Editing a minibinder against a cyanobacterial L,D-TPase domain protein

The target is an L,D-TPase catalytic domain-containing protein from Cyanophyceae.

Target sequence: MKPKSIITKKALNELYLKPNEKIHLVIRLSDRRVYVYQQDQLKTTYPIAIGREGWETPTGTHKVIQKIPNPSWKHPFTGEIIPPGPENPLGERWIGFWTDGTNYIGFHGTPNEETVGQAVSHGCVRMLNQDVLALFEKVGIGTTVVVEP

Starting binder: MYKKIEEDVEIYEADTEKEAKKIMKELAKWYKDELKKKYKKVKVEVKYYEDIDDINYLVVATDKNRLVNVLIFPRKRGDKYYVIVDEDYYER

Modelled complex:
């Protein structure tokens, strides 16, 4: 049975949030960068590796749906689980912002920081480990993530 | 490629963190059941995640043409807790 809702108020959520929680992210694929805005002011930016041709990060407006420190990684074809550590393809943090129920797309670190700034990932957004650590502390569940061409 | 066709936000109030977590769990179950009723051939999964300061449920419903994401997460303001339900509907 559905819990009793008090009211449906889109504007209420925006009116009662503290200003510091008005962070939103813009991934500009053409720049290979993510831009961090607070209260509509650009505060910082990070280089990213994005999806290669045929494996593009989905454009549009999304929201952070997952935050996982020290993630395990499941190989998409074999099902093998790689625990957290230096060999893990996700590096030190995972920030998911899209899924179709089977595939997940998000920001993550990397064991191979040489590739950041290139279009070489499979739809996910790869970042330097220090950068994804910093981003992880700035965002929360529900943070807006806009993906632009 | 999926295109978002509808979105909505609902807000629930709770007096305690325990009450908020109970509401979140009840909503996740309710959305799972209702989305299966509403859409004939949908697969519905409920995902729960908890980190130190971030918890949420994600209800994902999919079929051939349709994707629904329902994100359920808490916010504390003063002495009150709020449960936010963020619904996104997609088609392809």
């Amino acid at each position: 049975m559905k819990p009793k809702s008090i009211i449906t108020k889109k504007a209420l959520n925006e009116l009662y949030l503290k200003p510091n929680e008005k962070i939103h992210l813009v991934i500009r694929l053409s720049d290979r960068r993510v831009y961090v805005y607070q209260q509509d002011q650009l505060k910082t930016t990070y280089p990213i590796a994005i999806g290669r041709e045929g494996w593009e990060t989905p454009t549009g407006t999304h929201k952070v749906i997952q935050k996982i420190p020290n993630p395990s990684w499941k190989h998409p074809f074999t099902g093998e689980i790689i625990p957290p550590g230096p060999e893990n393809p996700l590096g030190e943090r995972w920030i998911g912002f899209w899924t179709d129920g089977t595939n997940y797309i998000g920001f993550h670190g990397t064991p191979n920081e040489e590739t950041v700034g290139q279009a070489v990932s499979h739809g996910c957004v790869r970042m330097l480990n220090q950068d994804v650590l910093a981003l992880f502390e700035k965002v929360g569940i529900g943070t807006t993530v806009v993906v632009e061409p | 490629m999926y295109k978002k066709i509808e979105e909505d936000v609902e807000i629930y109030e709770a007096d305690t963190e325990k009450e908020a977590k109970k509401i979140m769990k009840e909503l996740a179950k309710w959305y799972k059941d209702e989305l299966k009723k509403k859409y004939k051939k949908v697969k519905v999964e409920v995902k729960y995640y908890e980190d130190i300061d971030d918890i949420n449920y994600l209800v994902v419903a999919t079929d051939k043409n349709r994707l629904v994401n329902v994100l359920i997460f808490p916010r504390k303001r003063g002495d009150k807790y709020y449960v936010i339900v963020d619904e996104d509907y997609y088609e392809r």

All structures and binding effects here are computed predictions, with nothing measured in a lab.

The D51R/N56I/V60D variant of the binder is predicted to lose much of its affinity. In the starting design, D51 rests against target P69, N56 hydrogen-bonds to the backbone of target I65, and V60 grazes the target's T99 to G101. The edits reverse a charge, remove a polar amide and put an acid near target D100. Any could hurt, but the variant cannot be placed reliably, so the cause stays open. The starting design stays.

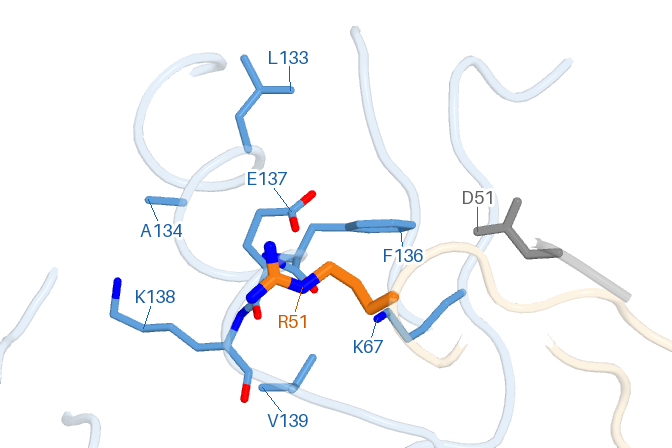
D51R laid onto the earlier pose near target K67, F136 and E137, with the old side chain gray, the new one orange and target residues blue. The close-ups each come from a single predicted structure, whose polar contacts are dashed; the text follows the consensus of the predictions, so the two can differ.

Predicted consequence of I11L/Y31R/L71I: greatly strengthened binding. Position 11, on the binder's first strand, trades target L12 for I7, while helix position 31 gives up a faint touch on target K2. On the fourth strand, I71 keeps the hydrophobic contacts with target I65 and I141 and also reaches K63. That lysine gains salt bridges from binder E7 and D88, which may help, though no edit can be credited alone. All three carry forward.

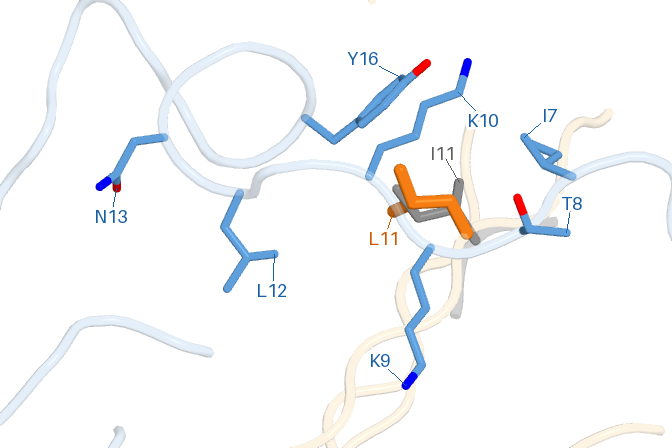
I11L beside target I7, K9 and L12.

The expected effect of N69I is that binding gets stronger. The asparagine, on the fourth strand, hydrogen-bonds to the backbone of target T99. Isoleucine lies against that threonine instead, and binder L58 picks up target Q66. A branched nonpolar side chain suits a strand, and it seems to serve better here than the hydrogen bond. The edit is kept.

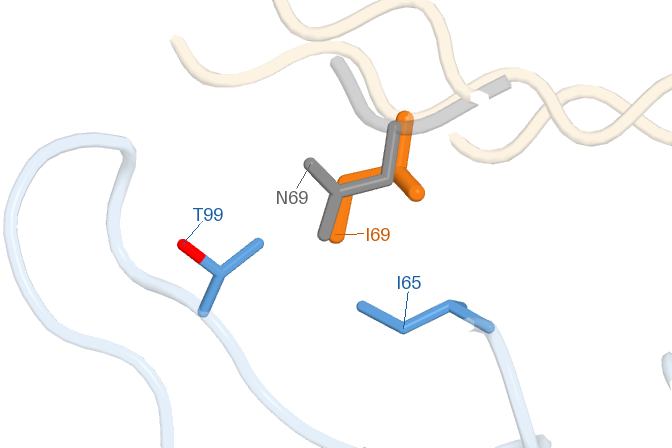
N69I with target I65 and T99.

The binder with D88E is predicted to bind less avidly than the best design so far. Both acids form a salt bridge from the fifth strand to target K63, though binder D51 loses touch with target F136. The longer, more flexible glutamate may cost more to hold in place, but the contacts offer no clear explanation. D88 stays.

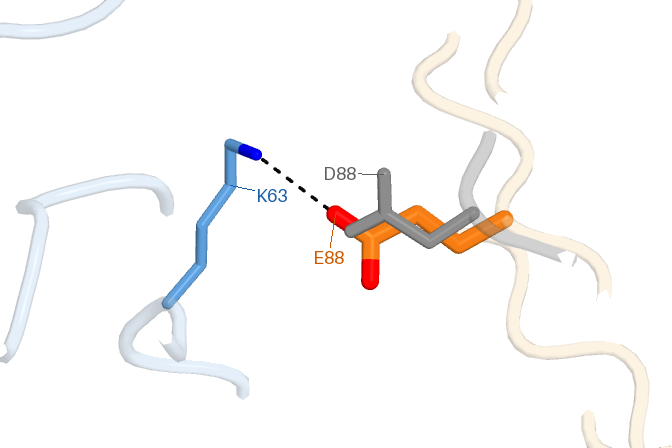
D88E and target K63.

The L11I/I55N/R77K/Y82W variant is predicted to gain affinity. Position 11, by now modelled against target L12 and L15, returns to isoleucine, pairs backbone to backbone with target I6 and I7, and still touches L15. On the fifth strand, tryptophan covers target I7, L15 and L17, where tyrosine reached only L15. N55 remains marginal, and K77 loses the arginine's hydrogen bonds to the target backbone. Binder E7 also settles against target K10, A11 and L12. Strand pairing and broader hydrophobic cover plausibly outweigh the losses, although position 11 has now changed both ways in improved variants. All four edits are kept.

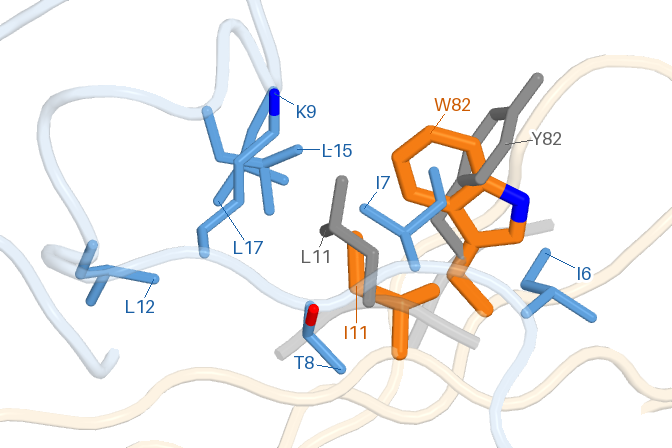
L11I and Y82W among target I6, I7, L15 and L17.

Modelled consequence of L27Q/L58V/I84L: greatly weakened binding. Glutamine on the helix lets go of target K2 and P3, position 58 on the third strand moves from target I65 to I141, and position 84 exchanges target L15 and L17 for Y16. The binder shifts, and its E7 leaves the target's K10 to L12 stretch. Even conservative hydrophobic swaps may disturb the fit. The edits are dropped.

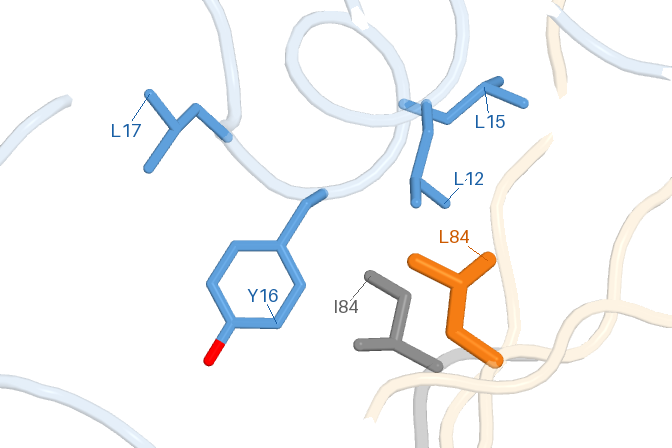
I84L near target L15, Y16 and L17.

The predicted effect of E10I/E13D/D54R/F73Y is that binding gets weaker. Binder positions 10 and 54 lose their salt bridges to target K2 and K67, and Y73 holds target I141 but no longer L12. D13 finds a salt bridge to target K4 as the first strand slips into a different pairing. Removing acids that face lysines probably costs more than this returns. None of the edits is kept.

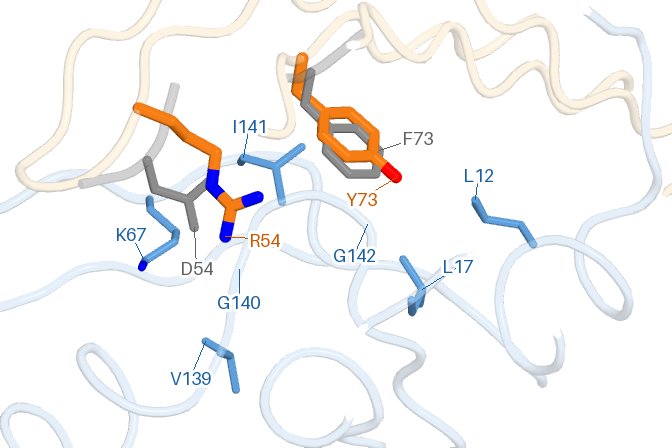
D54R and F73Y with target L12, K67 and I141.

The binder with E26L/L58A/F73L is expected to bind far less avidly than the best design so far. Helix position 26 hardly meets the target either way. Alanine at 58 no longer reaches target I65, and leucine at 73 keeps target I141 but loses L12. Shrinking both side chains likely leaves hydrophobic surface poorly covered, and the variant is set aside.

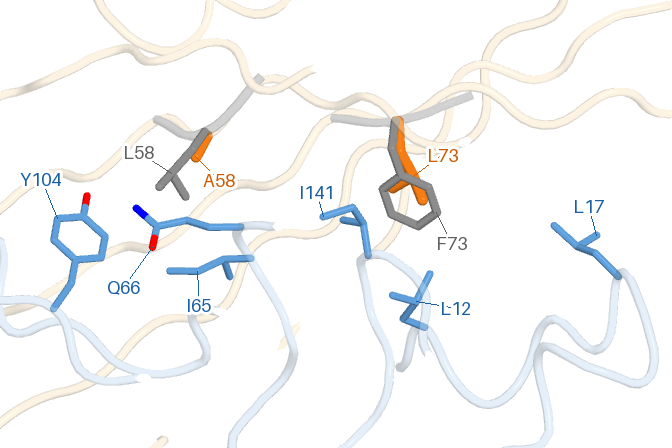
F73L and L58A with target L12, I65 and I141.

The D8E/F73S/I84F variant is predicted to lose a great deal of affinity. E8 gains contact with target K9, but the small, polar S73 gives up target L12, and F84 loses target L15 and L17. Binder E7 also comes away from target K10 to L12. A bigger hydrophobe at 84 apparently does not ensure better packing. The best design so far is unchanged.

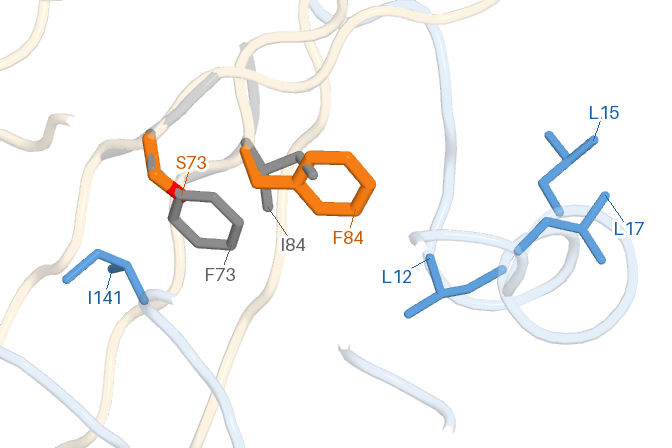
I84F and F73S with target L12, L15, L17 and I141.

Computed consequence of K4D/D8Q/W82F/D88W: much weaker binding. Binder K4 sits near the like charge of target K63, but its replacement makes no lasting contact, and neither does Q8. F82 retains only L15 of the tryptophan's target patch, while W88 lies on target K63 and I65 without the salt bridge. The pose moves, and the lost cover and charge pairing may both contribute. These edits are discarded.

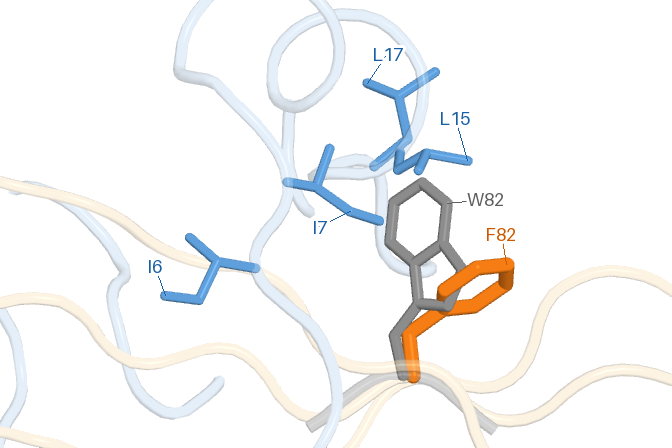
W82F near target I7, L15 and L17.

The expected effect of W30Y/D54N/I71N/R75Q is that binding gets much weaker. Y30 still meets target K2, but neutral N54 cannot form the salt bridge to target K67. Binder positions 54 and 75 both lose hydrogen bonds to the backbone of target I141, and polar N71 stops touching that residue. New hydrogen bonds form in a shifted pose, yet seem a poor trade for the hold around I141. Nothing carries forward.

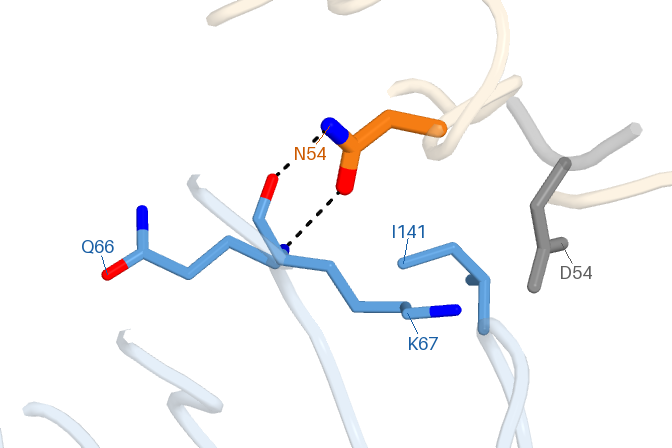
D54N with target Q66, K67 and I141, the old binder laid onto the new pose.

The binder with E10K/I11V/L27H/N56H is predicted to bind less avidly than the best design so far. Lysine at 10 ends the salt bridge to target K2, and H27 releases target K2 and P3. V11 pairs with target K4 instead of I6 and I7. H56 adds contacts with target Q66 and K67, but these apparently cannot offset the displaced first strand. The variant is dropped.

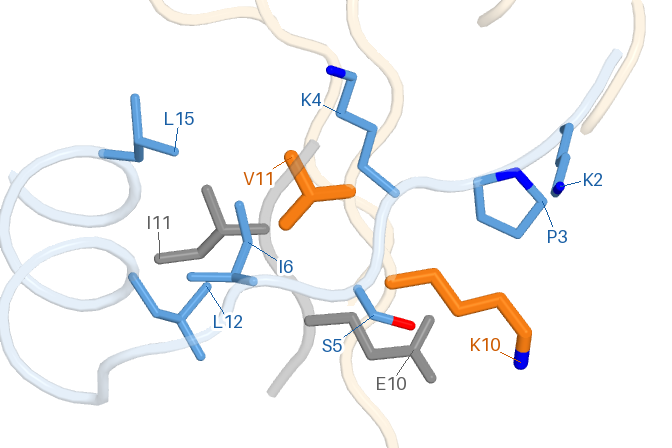
I11V and E10K along target K2 to I6.

The V9W/Y49L/Y90N variant is predicted to suffer a large loss of affinity. W9 preserves the backbone pairing with target K9 but trades A11 for T8, and binder E7 loses its hold on target K10 to L12. On the second strand, L49 loses the tyrosine's hydrogen bond to target Q66 and its contact with I68. Position 90 has no steady contact in either form. Crowding at 9 or lost reach at 49 could be responsible, and no edit is retained.

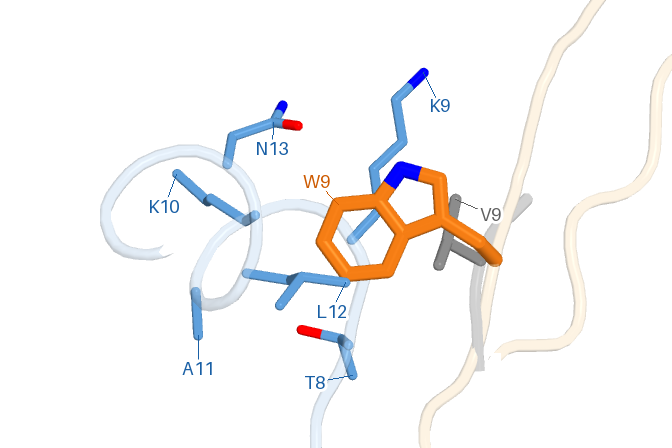
V9W beside target T8 to N13.

Predicted consequence of D8L/L58V/R75E: weakened binding. Position 8 stays peripheral, and V58 still meets target I65. E75 swaps a hydrogen bond to the backbone of target I141 for a salt bridge with target K22. Binder D53 ends up near the like charge of target E137, and binder E7 again loses target K10 to L12. The new salt bridge seems too little compensation, and the edits are left behind.

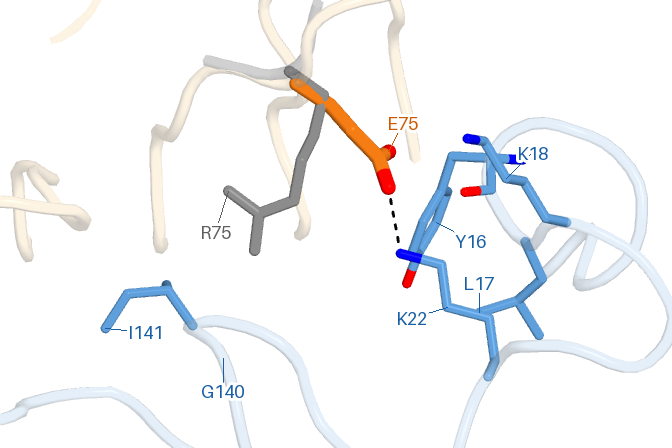
R75E near target K18, K22 and I141.

The modelled effect of D8L/Y12S/E26V/D88E is that binding gets far weaker. No trustworthy pose emerges, so only the old contacts offer clues. Binder Y12 lies along target K2 to S5 and hydrogen-bonds to K2, a span serine is unlikely to cover. D88E was already unfavorable alone, while positions 8 and 26 only brush the target. The best design so far stands.

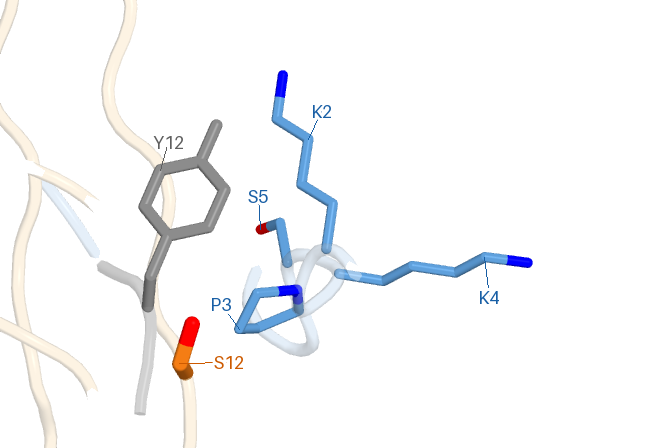
Y12S with target K2, P3, K4 and S5.

The binder with E7L is expected to bind less avidly than the best design so far. Glutamate touches target K10 and A11, hydrogen-bonds to the backbone of L12 and forms a salt bridge with K63. Leucine keeps only A11, and binder F73 and W82 lose target L12 and I7, respectively. This lone edit suggests that the acid helps seat the surrounding interface, so E7 stays.

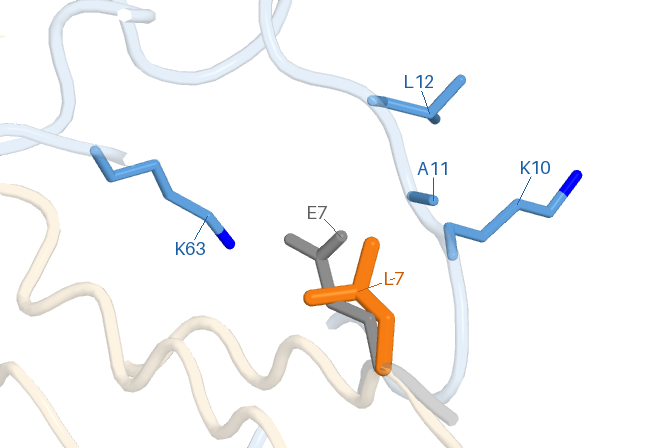
E7L with target K10, A11, L12 and K63.

The best design overall is therefore the one reached with L11I/I55N/R77K/Y82W. It differs from the start by Y31R/I55N/N69I/L71I/R77K/Y82W, has a confidently modelled interface and is predicted to bind far more strongly.

Final binder: MYKKIEEDVEIYEADTEKEAKKIMKELAKWRKDELKKKYKKVKVEVKYYEDIDDNNYLVVATDKNRLVIVIIFPRKKGDKYWVIVDEDYYER

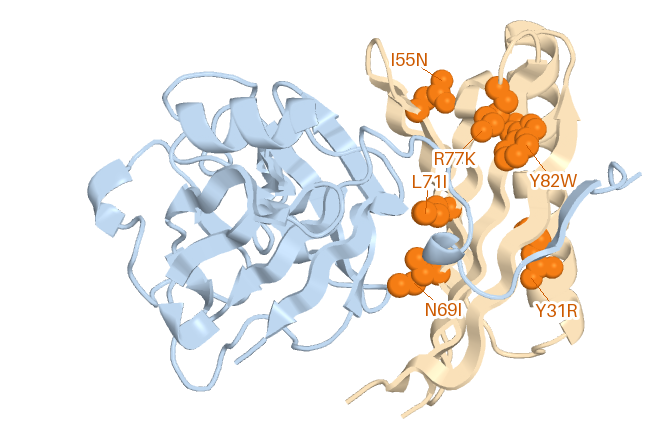
The final complex, with the target pale blue, the binder pale orange and side chains that differ from the start as orange spheres.

For this target, the predictions favor a binder strand that pairs with target I6, I7 and K9 through V9 and I11, with binder Y12 and L27 covering the target's N-terminal residues. They favor hydrophobic side chains at binder positions 58, 71, 73, 82 and 84 over target I7, L12, L15, L17, I65 and I141, and isoleucine at 69 against target T99. Acids suit the target's lysines: binder E7, D86 and D88 for K63, E10 for K2, and D54 for K67. Binder Y49, N56 and R75 add hydrogen bonds around target Q66, I65 and I141.

Single edits support I69, E7 and the shorter acid at 88 most directly, while the rest is inferred from grouped edits and modelled contacts. The predictions argue against removing those acids, making the hydrophobic contacts smaller or polar, and adding bulk at binder positions 9 or 84. Above all, they disfavor changes that pull binder E7 away from target K10 to L12, a loss shared by many of the variants predicted to bind more weakly.